Target, a bacterial Fido domain-containing protein: MLISGAGHIPPPAERVLEKMEAFFRWYGAARGALHPVEFAARVHADFVNIHPFKDGNGRTARLIMNFELMRAGFPTVIVPVDARPDYYRNLDIAATQGDYLPFVMQIAELAQKSFAPYWALLGE

Starting design, a 68-residue minibinder: DDEDLDDLSWVEQADKVFKNYEEFLEKVKPFMSEEEYKEYKEDFEENREDMKELAKLFDALNDDDLDQ

A model of the two together, with the target as the first chain:
Amino acid sequence: MLISGAGHIPPPAERVLEKMEAFFRWYGAARGALHPVEFAARVHADFVNIHPFKDGNGRTARLIMNFELMRAGFPTVIVPVDARPDYYRNLDIAATQGDYLPFVMQIAELAQKSFAPYWALLGE
Amino acid sequence: DDEDLDDLSWVEQADKVFKNYEEFLEKVKPFMSEEEYKEYKEDFEENREDMKELAKLFDALNDDDLDQ
């Protein structure tokens, strides 16, 4: 008897649709209620965890996250190669422990670095 | 000019968000090198095209006409 010990097993197709419906309900309720960076990061983390597409889920999650950052007047975030180990670890913490804070803080830090000379000029 | 974007289709939201962000990129352009601006502008255009396609999919999912 074989036991699969993998921590992240994609949900079956029927569960994905249910999860996407819940995702969009939460999306509508939380947009404008949470700080925009926190919201964008949680959108990313939840989308990639649901894994609705055959592939490209990470790229799509980053796209939606950056869309919400742009919508709220924040610069977009690019995760550089040297930040990728933390990025994957923080997403895993969100998925397995429900603790979004490490990922939210990473995204906030990256957003703050974007256009840093511009922010410094505005007296930040 | 902040219309209630939540009442718009995903395609309409994307059009407005990317138009406004393009204006923001022009405001910050003087504070970056020509090379930096070019990189951000290219990334912006790619995201614009990708989001246009994603937004159509999200609108289709919300139409609720997949089951007959």

The site was a largely helical, nonpolar surface of the target, engaged by two binder helices. Helix 1 ran from target Phe24 and Tyr27, across Phe67 and Met70, to Tyr118 and Leu121. Helix 2 covered target Thr60, Leu63 and Ile64 and reached the loop residue Phe53. Target Arg31 and Arg71 offered polar partners. Nothing was tested experimentally; all structures and effects on binding were predicted by a model.

Each mutant was made from the current lead, initially the starting design. For Val17→Trp + Met32→Trp, the model expected binding to fall sharply. Binder Val17, in helix 1, had nestled against target Phe67, Met70 and Arg71, whereas the loop residue Met32 had no stable partner. The mutant could not be placed reliably. An indole probably overfilled the space at position 17, although the two changes were not separated.

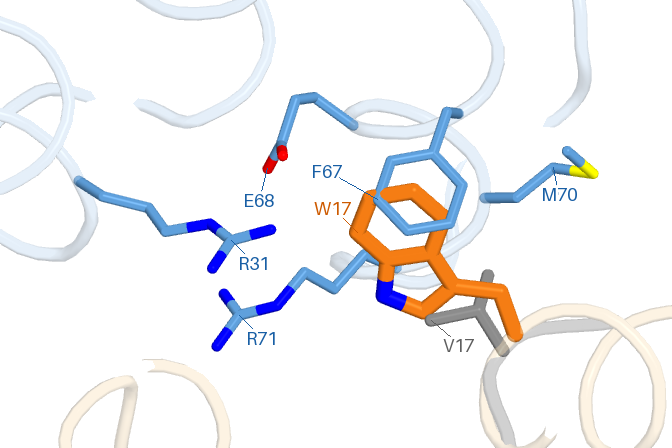
Val17→Trp overlaid on the earlier pose, with the old side chain gray, the new one orange and target residues, including Phe67, Met70 and Arg71, blue. Dashes in these pictures mark polar contacts in a single prediction; some don't hold up in repeat predictions, and the text doesn't count them.

The predicted interaction between the target and the Tyr21→Phe + Phe58→Leu mutant suffered greatly. In helix 1, Tyr21 had rested on target Met70 and Pro75 and hydrogen-bonded to the Thr76 backbone; in helix 2, Phe58 had met target Phe24 and Ile64. No dependable complex emerged. Losing either the polar group at 21 or the aromatic ring at 58 could have been responsible.

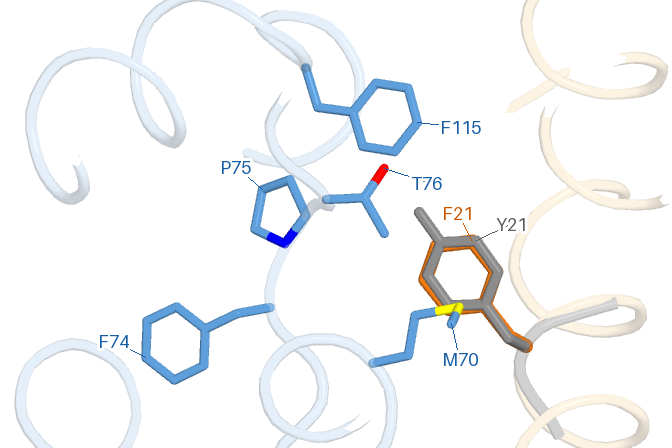
Tyr21→Phe with target Met70, Pro75 and Thr76.

With Asp43→Ile + Met51→Phe, both in helix 2, predicted binding weakened. Binder position 43 only grazed target Thr76 and Ile78, before and after. Phe51 kept the methionine's contacts with target Leu63 and Phe67 and added Ile64, but binder Leu54 lost target Phe53 and Leu63. The rigid ring may have gained its contact by displacing this neighbor one turn along the helix.

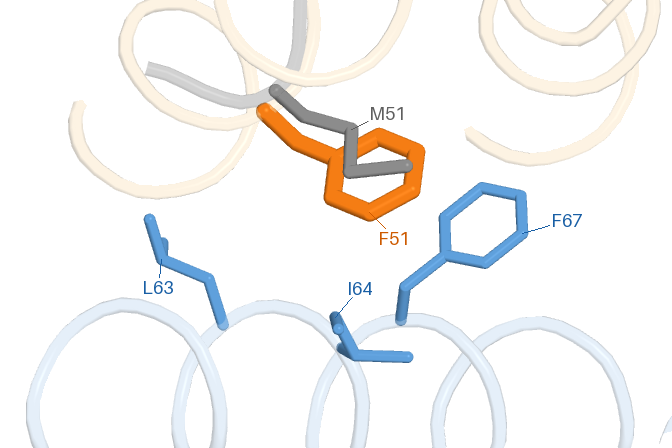
Met51→Phe with target Leu63, Ile64 and Phe67.

The Gln13→Tyr + Leu57→Glu mutant was compared with the current lead, and its computed binding was judged far worse. Gln13 of helix 1 had hydrogen-bonded to target Arg31, and Leu57 of helix 2 had leaned on target Phe53. The model found no convincing arrangement. Plausibly the bulky tyrosine could not reproduce the amide's bond, or glutamate made a poor partner for a phenyl ring.

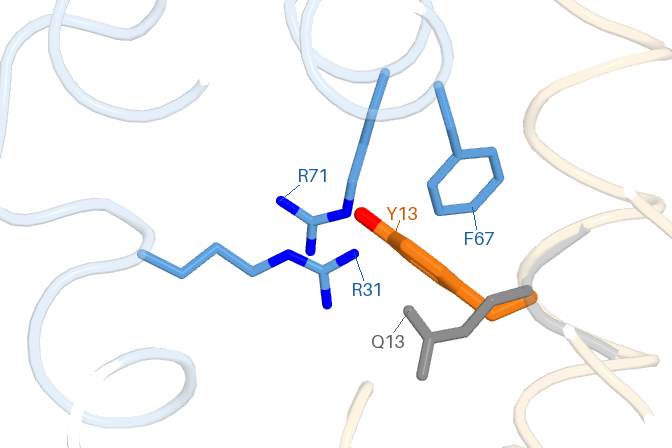
Gln13→Tyr overlaid on the earlier pose, with target Arg31, Phe67 and Arg71.

For Leu5→Ala + Val17→Lys, the model expected a steep drop in binding. Binder Leu5, in the N-terminal loop, had only brushed target Arg71, which made position 17 the likelier cause. The mutant's placement was uncertain, but lysine would have brought a positive charge near target Arg71 and, like tryptophan, more length than the valine site seemed to allow.

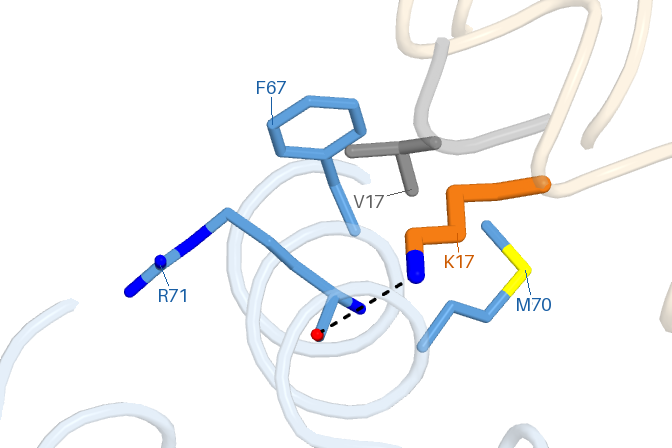
Val17→Lys with target Phe67, Met70 and Arg71.

The modelled interaction with the Tyr21→Val + Tyr40→Trp mutant was much poorer, and no trustworthy pose was obtained. Valine lacked the ring and polar group that binder Tyr21 had presented to target Met70 and Thr76. Tryptophan enlarged a helix 2 side chain that had lain against target Phe115. Either could have spoiled the fit.

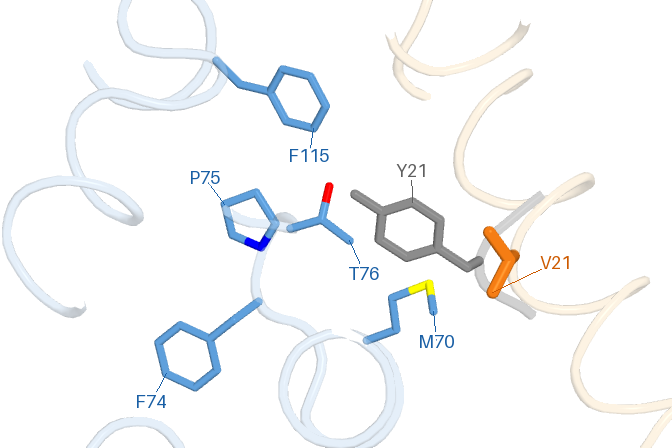
Tyr21→Val overlaid on the earlier pose, with target Met70, Pro75 and Thr76.

In the case of Leu5→Asp + Phe58→Glu, predicted binding suffered severely. The binder had no well-defined position on the target. Since its Leu5 had been marginal, the more probable cost was replacing Phe58 with a carboxylate, which would have to shed water to sit against nonpolar target Phe24 and Ile64.

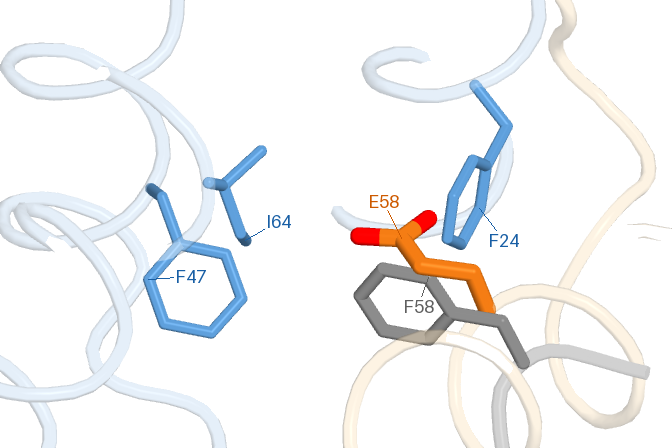
Phe58→Glu overlaid on the earlier pose, with target Phe24, Phe47 and Ile64.

Set against the current lead, the Tyr40→Met + Leu54→Glu mutant was predicted to bind worse. Leu54 had seated helix 2 on target Phe53, Thr60, Leu63 and Ile64. The mutant adopted a different pose, in which Glu54 hydrogen-bonded to target Thr76 and Met40 left target Phe115 for Tyr27, Arg31 and Arg71. The move suggested that the leucine's nonpolar patch did not readily accept a charge.

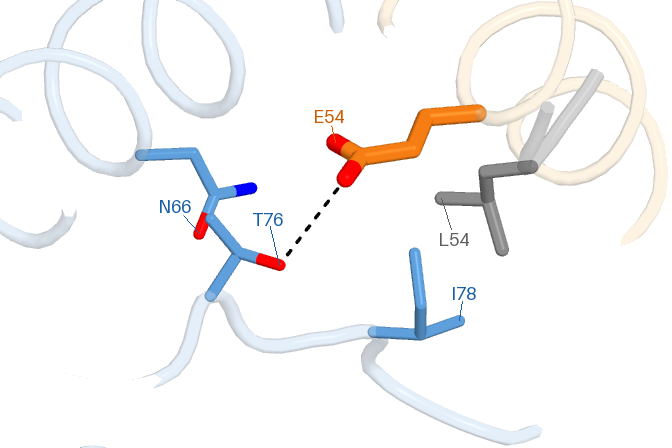
Leu54→Glu with target Asn66, Thr76 and Ile78, the old binder overlaid on the new pose.

For Phe31→Met + Phe58→Asp, the model expected binding to fall a long way. Binder Phe31, at the end of helix 1, had touched target Leu121. No reliable pose showed whether methionine could do the same, but aspartate repeated the likely mismatch of an acid facing target Phe24 and Ile64.

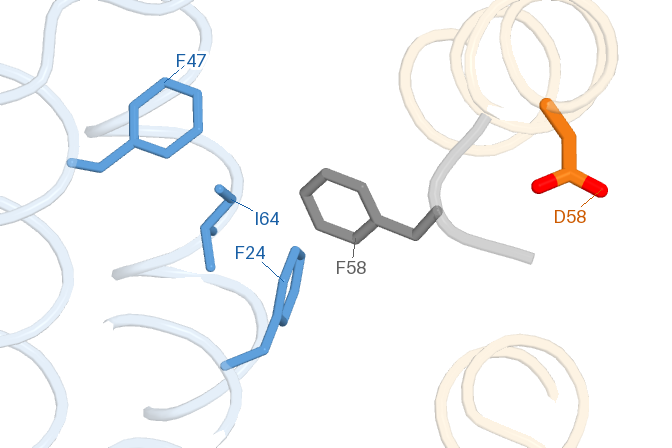
Phe58→Asp overlaid on the earlier pose, with target Phe24, Phe47 and Ile64.

The computed interaction between the target and the Phe18→Ile + Leu57→Met mutant deteriorated greatly. In helix 1, Phe18 had covered target Phe67 and Met70, whereas Ile18 made no lasting contact. Met57 still reached target Phe53, which pointed to the shorter, branched side chain at 18 as the larger problem. Elsewhere, binder Met51 gained target Met70, and binder Leu54 lost target Phe53.

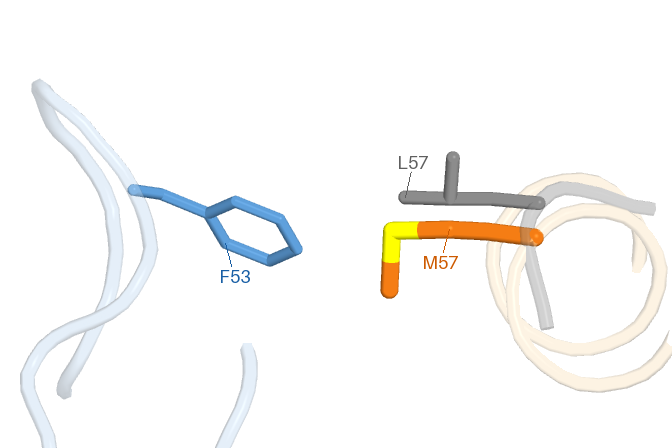
Leu57→Met with target Phe53.

With Tyr40→Met + Phe58→Trp, predicted binding was far weaker. Met40 found no steady partner, and Trp58 retained target Phe24 but not Ile64. The pose shifted, and binder Leu54 again parted from target Phe53. Aromatic character alone may not have sufficed at 58, though the loss of Tyr40 could also have mattered.

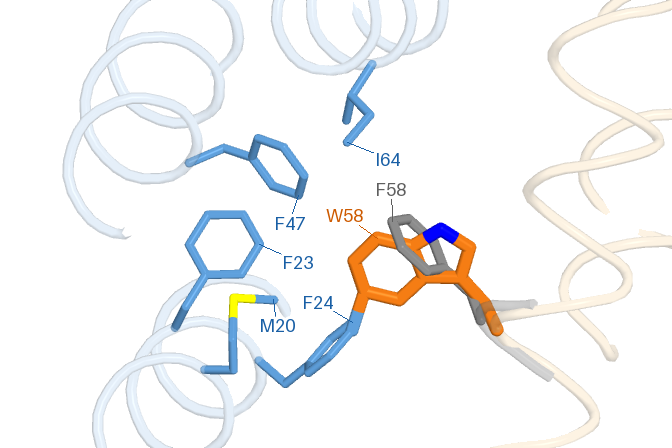
Phe58→Trp with target Phe24, Phe47 and Ile64.

The Asp6→Glu + Trp10→Val mutant was assessed against the current lead, and its modelled binding was much worse. The binder's loop residue Asp6 had formed a salt bridge with target Arg71, and Trp10 of helix 1 had spanned target Phe24, Tyr27 and Phe67. Neither replacement held a contact, and valine was presumably too small for that aromatic cluster. Binder Gln13 also lost its bond to target Arg31, while binder Tyr40 gained one to the target Ser114 backbone.

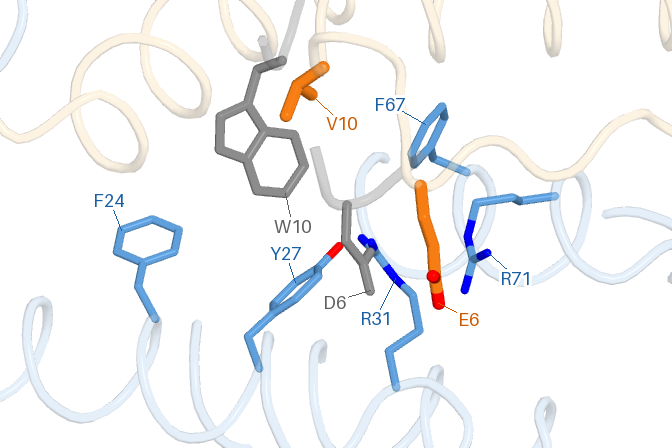
Asp6→Glu + Trp10→Val with target Phe24, Tyr27, Phe67 and Arg71.

For Phe24→Arg + Phe31→Tyr, the model expected binding to rise, and this mutant became the current lead. In helix 1, binder Phe24 had lain against target Phe115 and Tyr118, whereas Arg24 only skimmed target Met70 and Gly73. Tyr31 kept the contact with target Leu121. Both changes added polarity, but the contacts did not explain the gain.

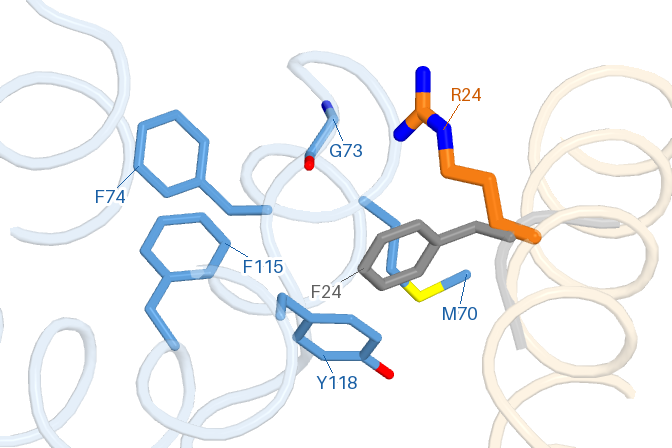
Binder Phe24→Arg with target Met70, Gly73, Phe115 and Tyr118.

The predicted interaction with the Asn47→Glu + Leu57→Ile mutant was essentially unaffected, and the changes were not kept. In helix 2, Asn47 had rested on target Leu63, which Glu47 merely grazed, and Ile57 gave up target Phe53. Binder Arg24 gained target Leu122, and the binder Tyr31 backbone hydrogen-bonded to target Tyr118, perhaps offsetting those losses.

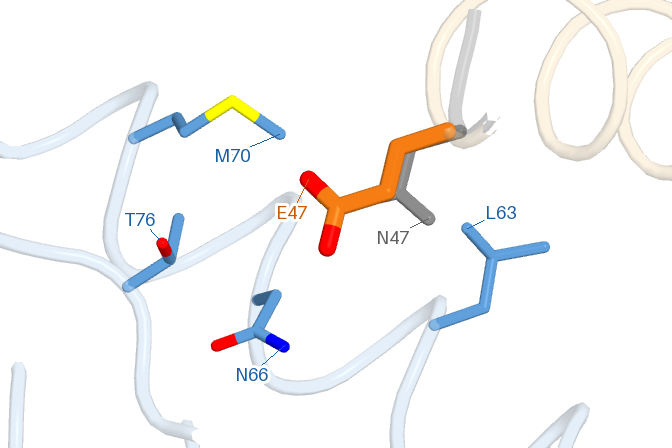
Asn47→Glu with target Leu63, Asn66, Met70 and Thr76.

As for Phe18→Ile + Val28→Tyr, computed binding suffered heavily. Ile18 again lost target Phe67 and Met70. Val28, also in helix 1, had fitted against target Tyr118 and Leu121, but the larger tyrosine made no persistent contact. Binder Phe44 and Met51 picked up target Met70, and the latter also Asn66, without rescuing the mutant. The result again implicated Ile18 without isolating it.

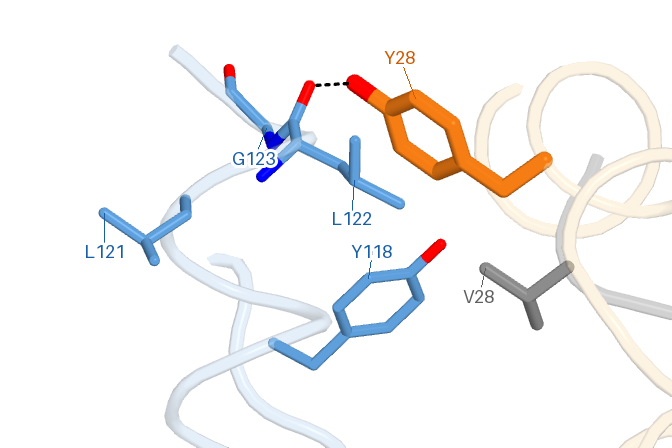
Val28→Tyr with target Tyr118, Leu121 and Leu122.

The Asp2→Leu + Tyr21→His mutant was compared with the current lead; its predicted binding was judged better, and both changes were kept. In the binder's N-terminal loop, Asp2 had lacked a stable partner, whereas Leu2 lay against target Arg71. His21 kept target Met70 and added Trp119, but lost the bond to the Thr76 backbone. Binder Tyr40 now supplied that bond and touched target Pro75, while binder Phe44 reached target Met70. The smaller polar ring may have made room for Tyr40, although neither change could be credited alone.

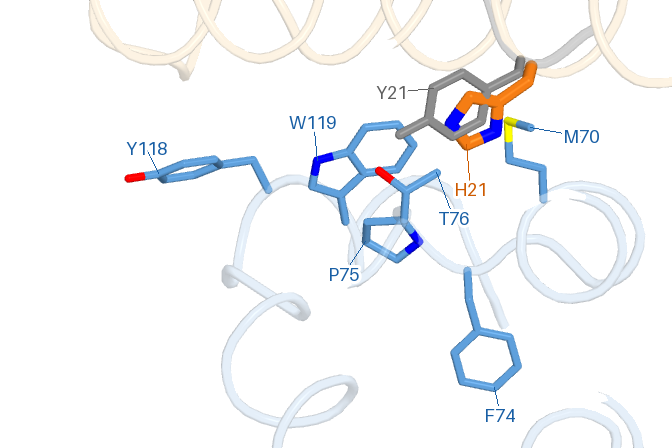
Tyr21→His with target Met70, Pro75, Thr76 and Trp119.

The best design overall carried Asp2→Leu + Tyr21→His + Phe24→Arg + Phe31→Tyr. It was predicted to bind far better than the starting design, with a confidently modelled interface.

Final design: DLEDLDDLSWVEQADKVFKNHEERLEKVKPYMSEEEYKEYKEDFEENREDMKELAKLFDALNDDDLDQ

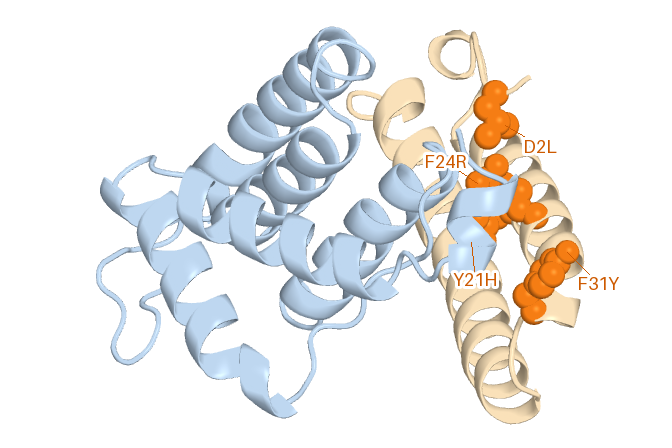
The final complex, with the target pale blue, the binder pale orange and side chains that differ from the start as orange spheres.

Because changes always came in pairs, preferences at single positions remained inferences. The predictions favored a closely fitted nonpolar center. On binder helix 1, this meant a large aromatic at 10 for target Phe24, Tyr27 and Phe67, with a compact valine at 17 and a phenyl ring at 18 for target Phe67 and Met70. On helix 2, it meant flexible Met51, aliphatic Leu54 and aromatic Phe58 along the surface around target Leu63 and Ile64.

Around that center, the predictions favored side chains combining packing with polarity. In the final model, binder Arg24 and Tyr40 hydrogen-bonded to the target backbone at Gly73 and Thr76, respectively. Binder His21 and Tyr31, with the small nonpolar Val28, lined the target helix bearing Tyr118, Trp119 and Leu121. Binder Asp6 and Gln13 paired with target Arg31, and binder Asp50 with target Arg59. The predictions disfavored mutants with acids at binder positions 54 or 58, long or bulky residues at 17, smaller aliphatic residues at 10, 18, 21 or 58, or added bulk at 28, 51 or 58.